Student: The target is a jacalin-type lectin domain-containing protein from Pseudomonadota: MKMLAGQNQMSYGGHGGDFRSIQDTGGQQVLIRSGSLIDSIQIGNIKYGGNGGGATANFQLPPDGTFTLLRMCSNKNVISYLKLICNGIIYESGETSGNGDLDFGKGVKVSFAGISSGTYIDMILFKTYF

The starting design is a 91-residue minibinder: MLEELLRKLVEELKAIDWASEEIKKTALGEIVKIVARFSKKHGLLVADIDVEKLDPKIYVIDAFFSDGEEDKILRIYFNIETYKLTHEILN

Here is the predicted structure of the unmutated complex.
């Protein structure tokens, strides 16, 4: 039996950076560093992205690794803004600053499935639960 | 056939008034949801939905569909200023 039916992924962002797939994020701590852009996301012991920005979100993923994605912005090349809910708490990182906008309203349930990064976060791949 | 299903999906997307005050702010997100739900409803495989800013006003959403025998890409162009939706179906 293949895991083909019902598998949904969504990516948003640019084409740069180095891609890394992500699995089994349940219970892991997430630290987001940002300024006007999203500089890095650390999940557990693995850091994606660069060394800039300041800590703007720090939360523990639930056992199933899922959170609610509300909104993302990108300047075409990198992610500039991330708004999400985890365990009932809203986290905002980065800035919208005239950038394009993927807004889900009340949100969609997602988990991390991959990240492309270099100095910044270029793209995030999500597993979706629509 | 997969192309006929995708044409039905496109007809559904084009029938929505994306400019309405209730929808326009979240139109890109709603397009993604409809595409993903259509795939699930029809037992299709959606390997990836990629959302990309083409220029300040135009977004490209590429949805990769498979029915197990053929693969197709539904490419949706969405203008966030005019709320016009156009498409291509690619192999």

How does it sit on the target?

Tutor: All structures and binding effects here are computed, with no experimental measurement behind them. The binder's first strand pairs with a target strand, with Ile49 and Val51 making backbone hydrogen bonds along the target's Gln9 to Ser11. Its second helix lays Leu28, Val32, Lys33 and Ala36 across a target surface that includes Leu102, Phe104, Val108 and Phe130.

Student: The binder's Asp50 and Glu52 hydrogen-bond to target Ser11 and His15, respectively. What do D50N and E52H do together?

Tutor: Predicted binding stays about the same, so neither is kept. Asn50 preserves the bond to Ser11, while His52 touches His15 without a hydrogen bond. Neither negative charge appears essential.

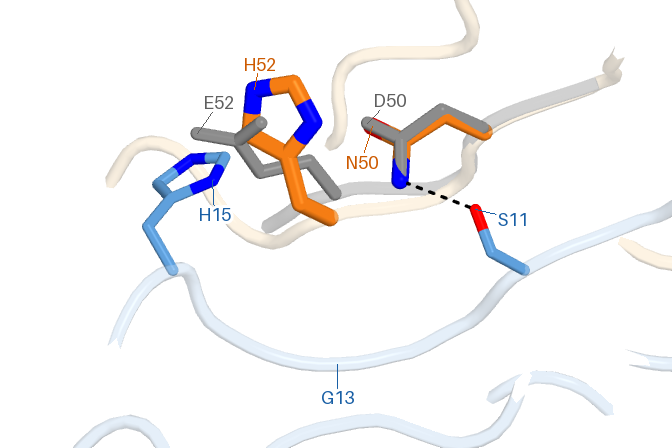
D50N and E52H near target Ser11, Gly13 and His15, with old side chains gray, new ones orange and target residues blue. Each close-up shows one of several predicted models, with close polar atoms joined by dashes; the text counts only contacts that most of the models share.

Student: Binder Val51 pairs with target Ser11 and rests against Tyr12. What about V51S?

Tutor: It is predicted to diminish binding and is dropped. Ser51 still touches Tyr12, but the backbone pairing disappears. Valine's branched side chain probably holds the strand in shape better.

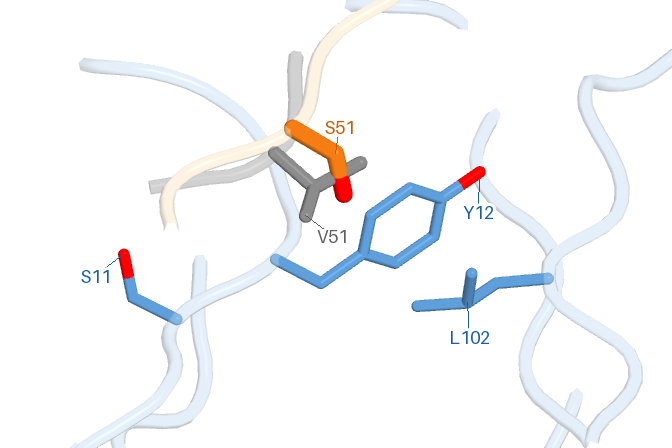
V51S with target Ser11, Tyr12 and Leu102.

Student: Binder Thr26 touches target Asp103, and Ile49 pairs with target Gln9 and Ser11. How does T26Y with I49W fare?

Tutor: The pair is predicted to diminish binding sharply. Tyr26 adds contact with target Gly105 and Trp49 with Met10, but binder Asp50 and Val51 lose their bonds to Ser11. The bulky tryptophan may distort the strand, though this mutant cannot separate the two mutations.

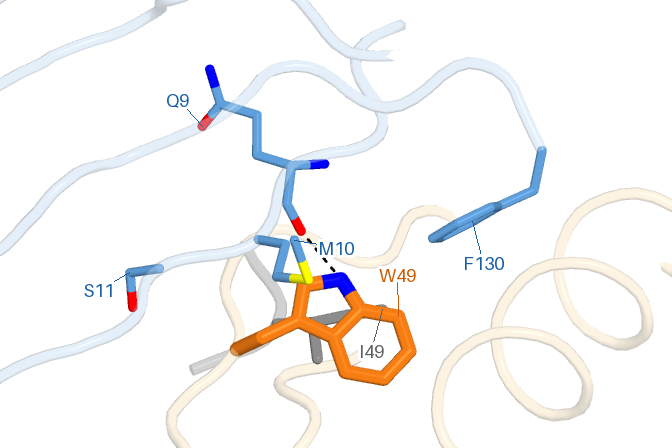
I49W with target Gln9, Met10, Ser11 and Phe130.

Student: And I49L alone, at that same paired position?

Tutor: This too is predicted to diminish binding greatly. Leu49 keeps the backbone pairing and touches target Met10, so the contacts don't explain the loss. Isoleucine branches next to the backbone, which may suit this strand better than leucine or tryptophan does.

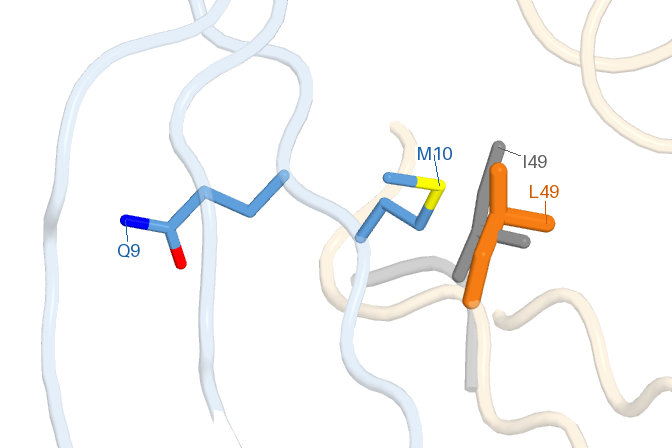
I49L beside target Gln9 and Met10.

Student: Binder Gly29 grazes target Leu102 through Phe104, and Lys53 grazes target Ser74 and Lys76. What happens with G29I and K53T?

Tutor: Predicted binding is greatly diminished, so the start remains the best design so far. Ile29 reaches target Phe104, Val108 and Phe130, but the binder shifts, and its Thr26, Val32 and Lys33 lose contacts. Thr53 makes only faint contact. The helix may have no room for isoleucine, although neither mutation is isolated.

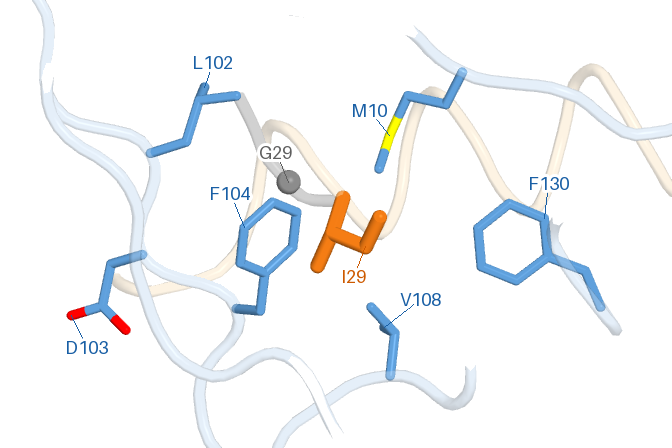
G29I among target Met10, Leu102, Asp103, Phe104, Val108 and Phe130.

Student: Asp48, on the binder's first strand, only brushes target Gln9. What does D48R do?

Tutor: It is predicted to boost binding greatly, and this mutant becomes the best design so far. Arg48 lies against target Gln9 and Leu125, and binder Ala47 gains a backbone hydrogen bond with Gln9. Arginine's long side chain likely covers surface that aspartate cannot reach, helping the strand pairing extend.

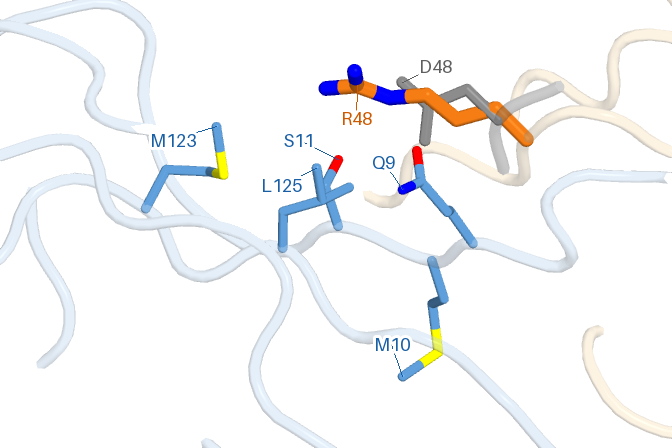
D48R with target Gln9, Met10, Ser11, Met123 and Leu125.

Student: With Arg48 in place, Tyr59 on the binder's second strand touches target Tyr12 and hydrogen-bonds to Asp101. What about Y59R?

Tutor: Binding is predicted to hold about level, and tyrosine stays. Arg59 trades those contacts for a hydrogen bond to the backbone of target Gly100, which may compensate.

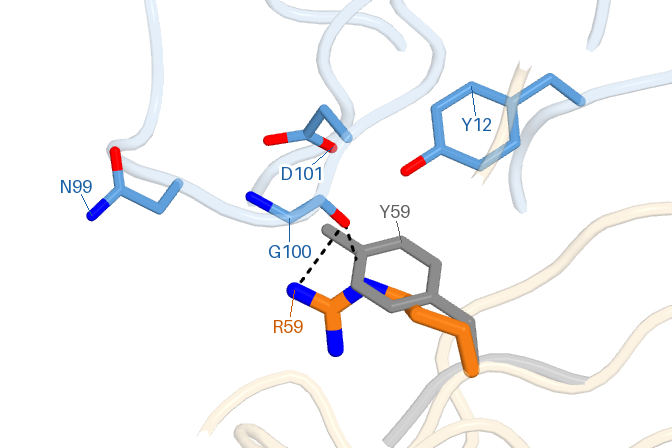
Y59R near target Tyr12, Asn99, Gly100 and Asp101.

Student: The binder's Leu28 sits against Asp101 and Leu102 in a target loop. How does L28H compare?

Tutor: It is predicted to diminish binding severely and is set aside. His28 hydrogen-bonds to the backbone of target Gly100 and Asp101 and still touches Leu102. Those bonds probably fail to repay the cost of pulling a polar ring out of water and giving up leucine's hydrophobic fit.

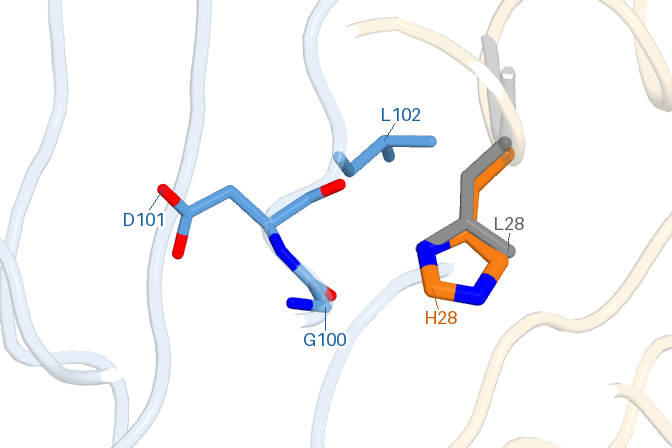
L28H beside target Gly100, Asp101 and Leu102.

Student: Binder Thr26 contacts target Asp103, while Lys33 lies across target Phe104, Val108 and Phe130. What of T26V with K33V?

Tutor: Little changes in predicted binding, and neither carries forward. Val26 still meets Asp103, and Val33 keeps both phenylalanines but loses Val108. Lysine may contribute mostly through its hydrocarbon stem.

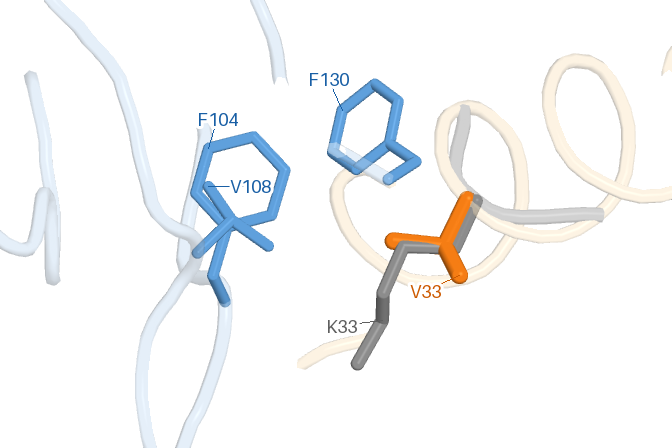
K33V with target Phe104, Val108 and Phe130.

Student: Binder Ala36 touches target Phe130, and binder Phe65 has no consistent target contact. What do A36F and F65I do?

Tutor: Together they are predicted to boost binding, and both join D48R in the best design so far. Phe36 spans target Asn8, Thr128 and Phe130, and binder Ala47 gains a backbone bond with Asn8, though binder Val32 loses Phe130. The larger ring plausibly fills space that alanine leaves open. Ile65 makes no lasting target contact but could act through the binder's fold, so the credit belongs to the pair.

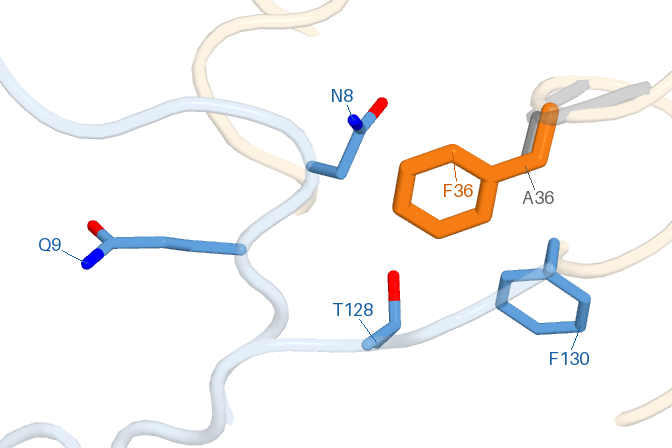
A36F with target Asn8, Gln9, Thr128 and Phe130.

Student: So binder Ala47 now pairs with target Asn8 and Gln9. What happens with A47N?

Tutor: Predicted binding is essentially unchanged, and alanine stays. Asn47 keeps the pairing and adds contact with target Leu4. The backbone seems to do the work here.

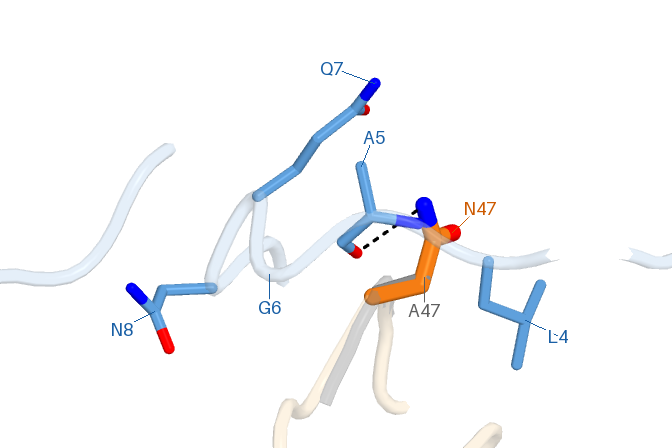
A47N beside target Leu4, Ala5, Gly6, Gln7 and Asn8.

Student: Binder Asp50 bonds to target Ser11, and Lys53 now skims target Ser74, Ser97 and Asp101. How about D50S with K53S?

Tutor: This mutant is expected to bind about equally well and isn't adopted. Ser50 keeps the hydrogen bond, binder Arg48 also bonds to Ser11, and Ser53 has no persistent contact. A small polar group appears sufficient at position 50.

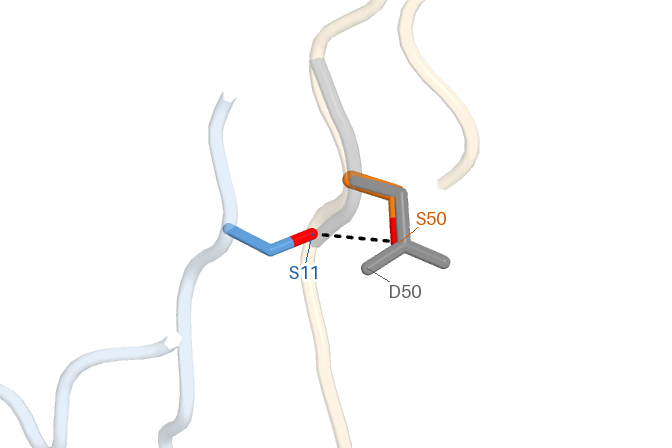
D50S beside target Ser11.

Student: Binder Arg48 rests on target Gln9 and Leu125. What does R48P do?

Tutor: Proline is predicted to diminish binding, so arginine remains. Pro48 touches Gln9 but misses Leu125, and binder Ala47 loses its backbone bonds to target Asn8 and Gln9. Proline's short reach and constrained backbone probably both count against it.

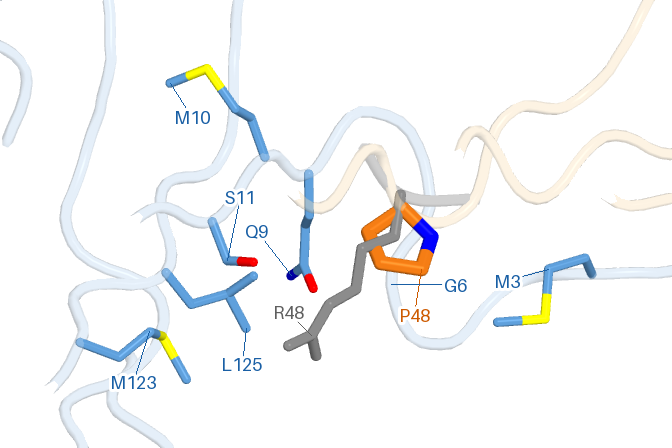
R48P with target Met3, Gly6, Gln9, Met10, Ser11, Met123 and Leu125.

Student: Binder Leu28 now contacts target Gly100 through Leu102, and Ala47 pairs with target Asn8 and Gln9. What about L28R with A47S?

Tutor: The combination is predicted to diminish binding steeply and is discarded. Ser47 keeps the pairing. Arg28 bonds to the backbone of target Asp101 but loses Gly100 and Leu102, and a new salt bridge from binder Lys25 to target Asp103 doesn't rescue the mutant. Given L28H, losing leucine's hydrophobic contact is the likelier cause, though that is an inference.

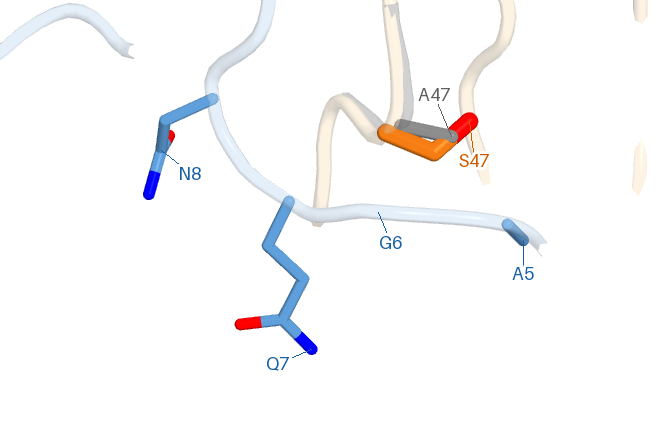
A47S near target Ala5, Gly6, Gln7 and Asn8.

Student: Binder Leu28 lies on that same loop, and Tyr59 now hydrogen-bonds to target Tyr12, Gly100 and Asp101. How do L28I and Y59R fare together?

Tutor: They leave predicted binding roughly where it is, and neither is retained. Ile28 only skims the loop, and Arg59 keeps just the bond to Gly100's backbone. Staying hydrophobic at position 28 may matter more than close contact.

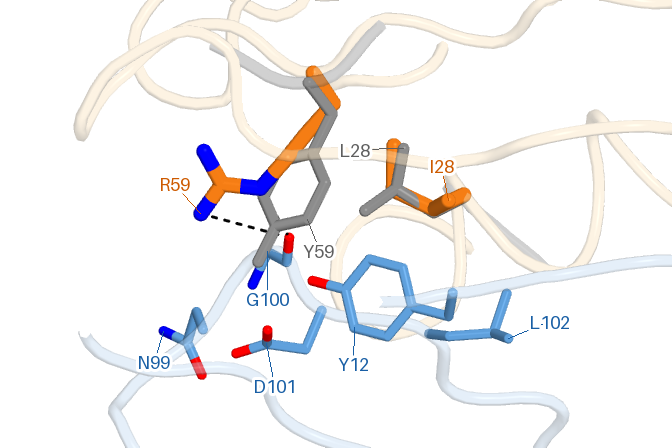
L28I and Y59R with target Tyr12, Asn99, Gly100, Asp101 and Leu102.

Student: What about K53E, where the binder's lysine lightly touches target Ser74, Ser97 and Asp101?

Tutor: Reversing the charge is predicted to diminish binding, so lysine stays. Glu53 gains contact with target Asn99, but may be repelled by nearby Asp101. That would fit the tolerance for neutral serine in the earlier double mutant.

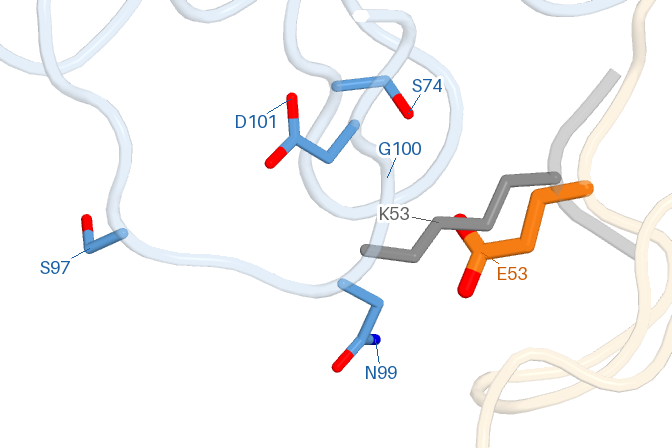
K53E near target Ser74, Ser97, Asn99, Gly100 and Asp101.

Student: And L28M, replacing the binder's leucine against target Gly100, Asp101 and Leu102?

Tutor: No real change in binding is predicted, and leucine is kept. Met28 preserves those contacts, consistent with a site that accepts several hydrophobic shapes.

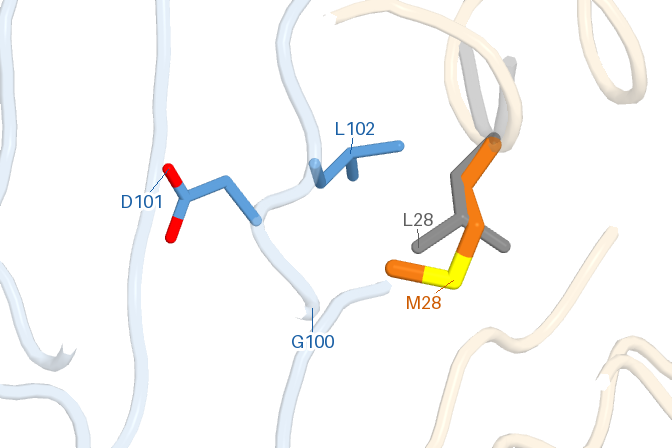
L28M beside target Gly100, Asp101 and Leu102.

Student: What does A47L do, where the binder's backbone pairs with target Asn8 and Gln9?

Tutor: Predicted binding is again similar, so alanine remains. Leu47 keeps the pairing, as asparagine and serine do, suggesting that this side chain matters little.

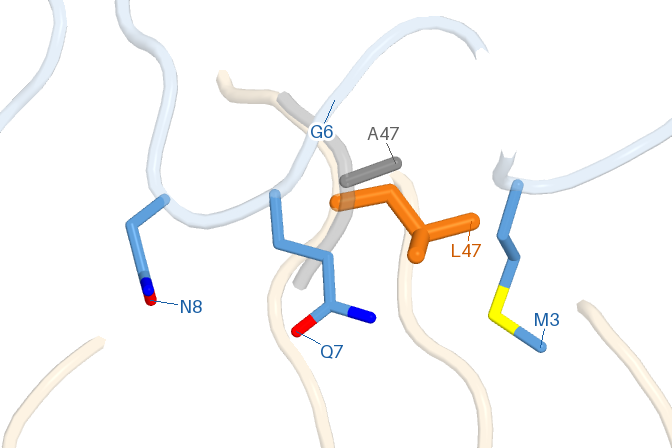
A47L near target Met3, Gly6, Gln7 and Asn8.

Student: Which design ranks best overall?

Tutor: The one carrying A36F, D48R and F65I, which together are predicted to boost binding greatly over the start, with a confidently modelled interface. Its sequence is: MLEELLRKLVEELKAIDWASEEIKKTALGEIVKIVFRFSKKHGLLVARIDVEKLDPKIYVIDAFISDGEEDKILRIYFNIETYKLTHEILN

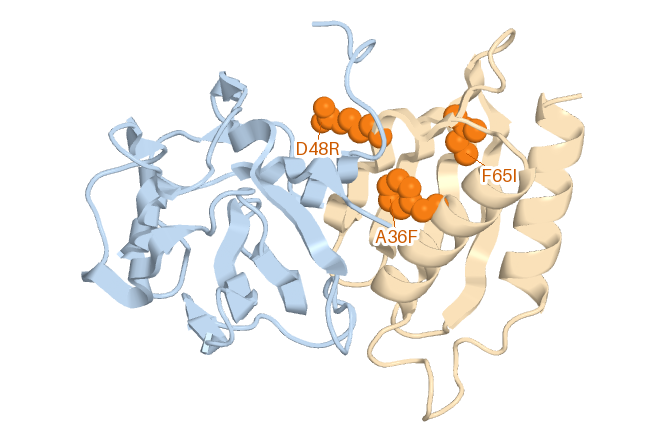
The final complex, with the target pale blue, the binder pale orange and the side chains from A36F, D48R and F65I as orange spheres.

Student: What does this target want from a binder?

Tutor: The predictions favor a binder strand, positions 46 to 51, paired with the target's backbone from Asn8 to Gly13. They favor the branched Ile49 and Val51 within it, and a long side chain such as Arg48 reaching target Leu125. Position 50 accepts several small hydrogen-bonding residues, and position 47 is permissive.

On the helix, they favor a hydrophobic residue at 28 near target Leu102, and nonpolar contact from 32 and 33 around target Phe104. Aromatic Phe36 against target Phe130 is favored too, though it appears only alongside Ile65. On the second strand, tyrosine or arginine serves at 59.

They argue against proline or aspartate at 48, leucine at 49, serine at 51, glutamate at 53 and histidine at 28. Arginine at 28, isoleucine at 29 and tryptophan at 49 also look unfavorable, with less certainty because each comes with another mutation. Preserving the strand pairing and hydrophobic fit appears to matter more than simply adding contacts.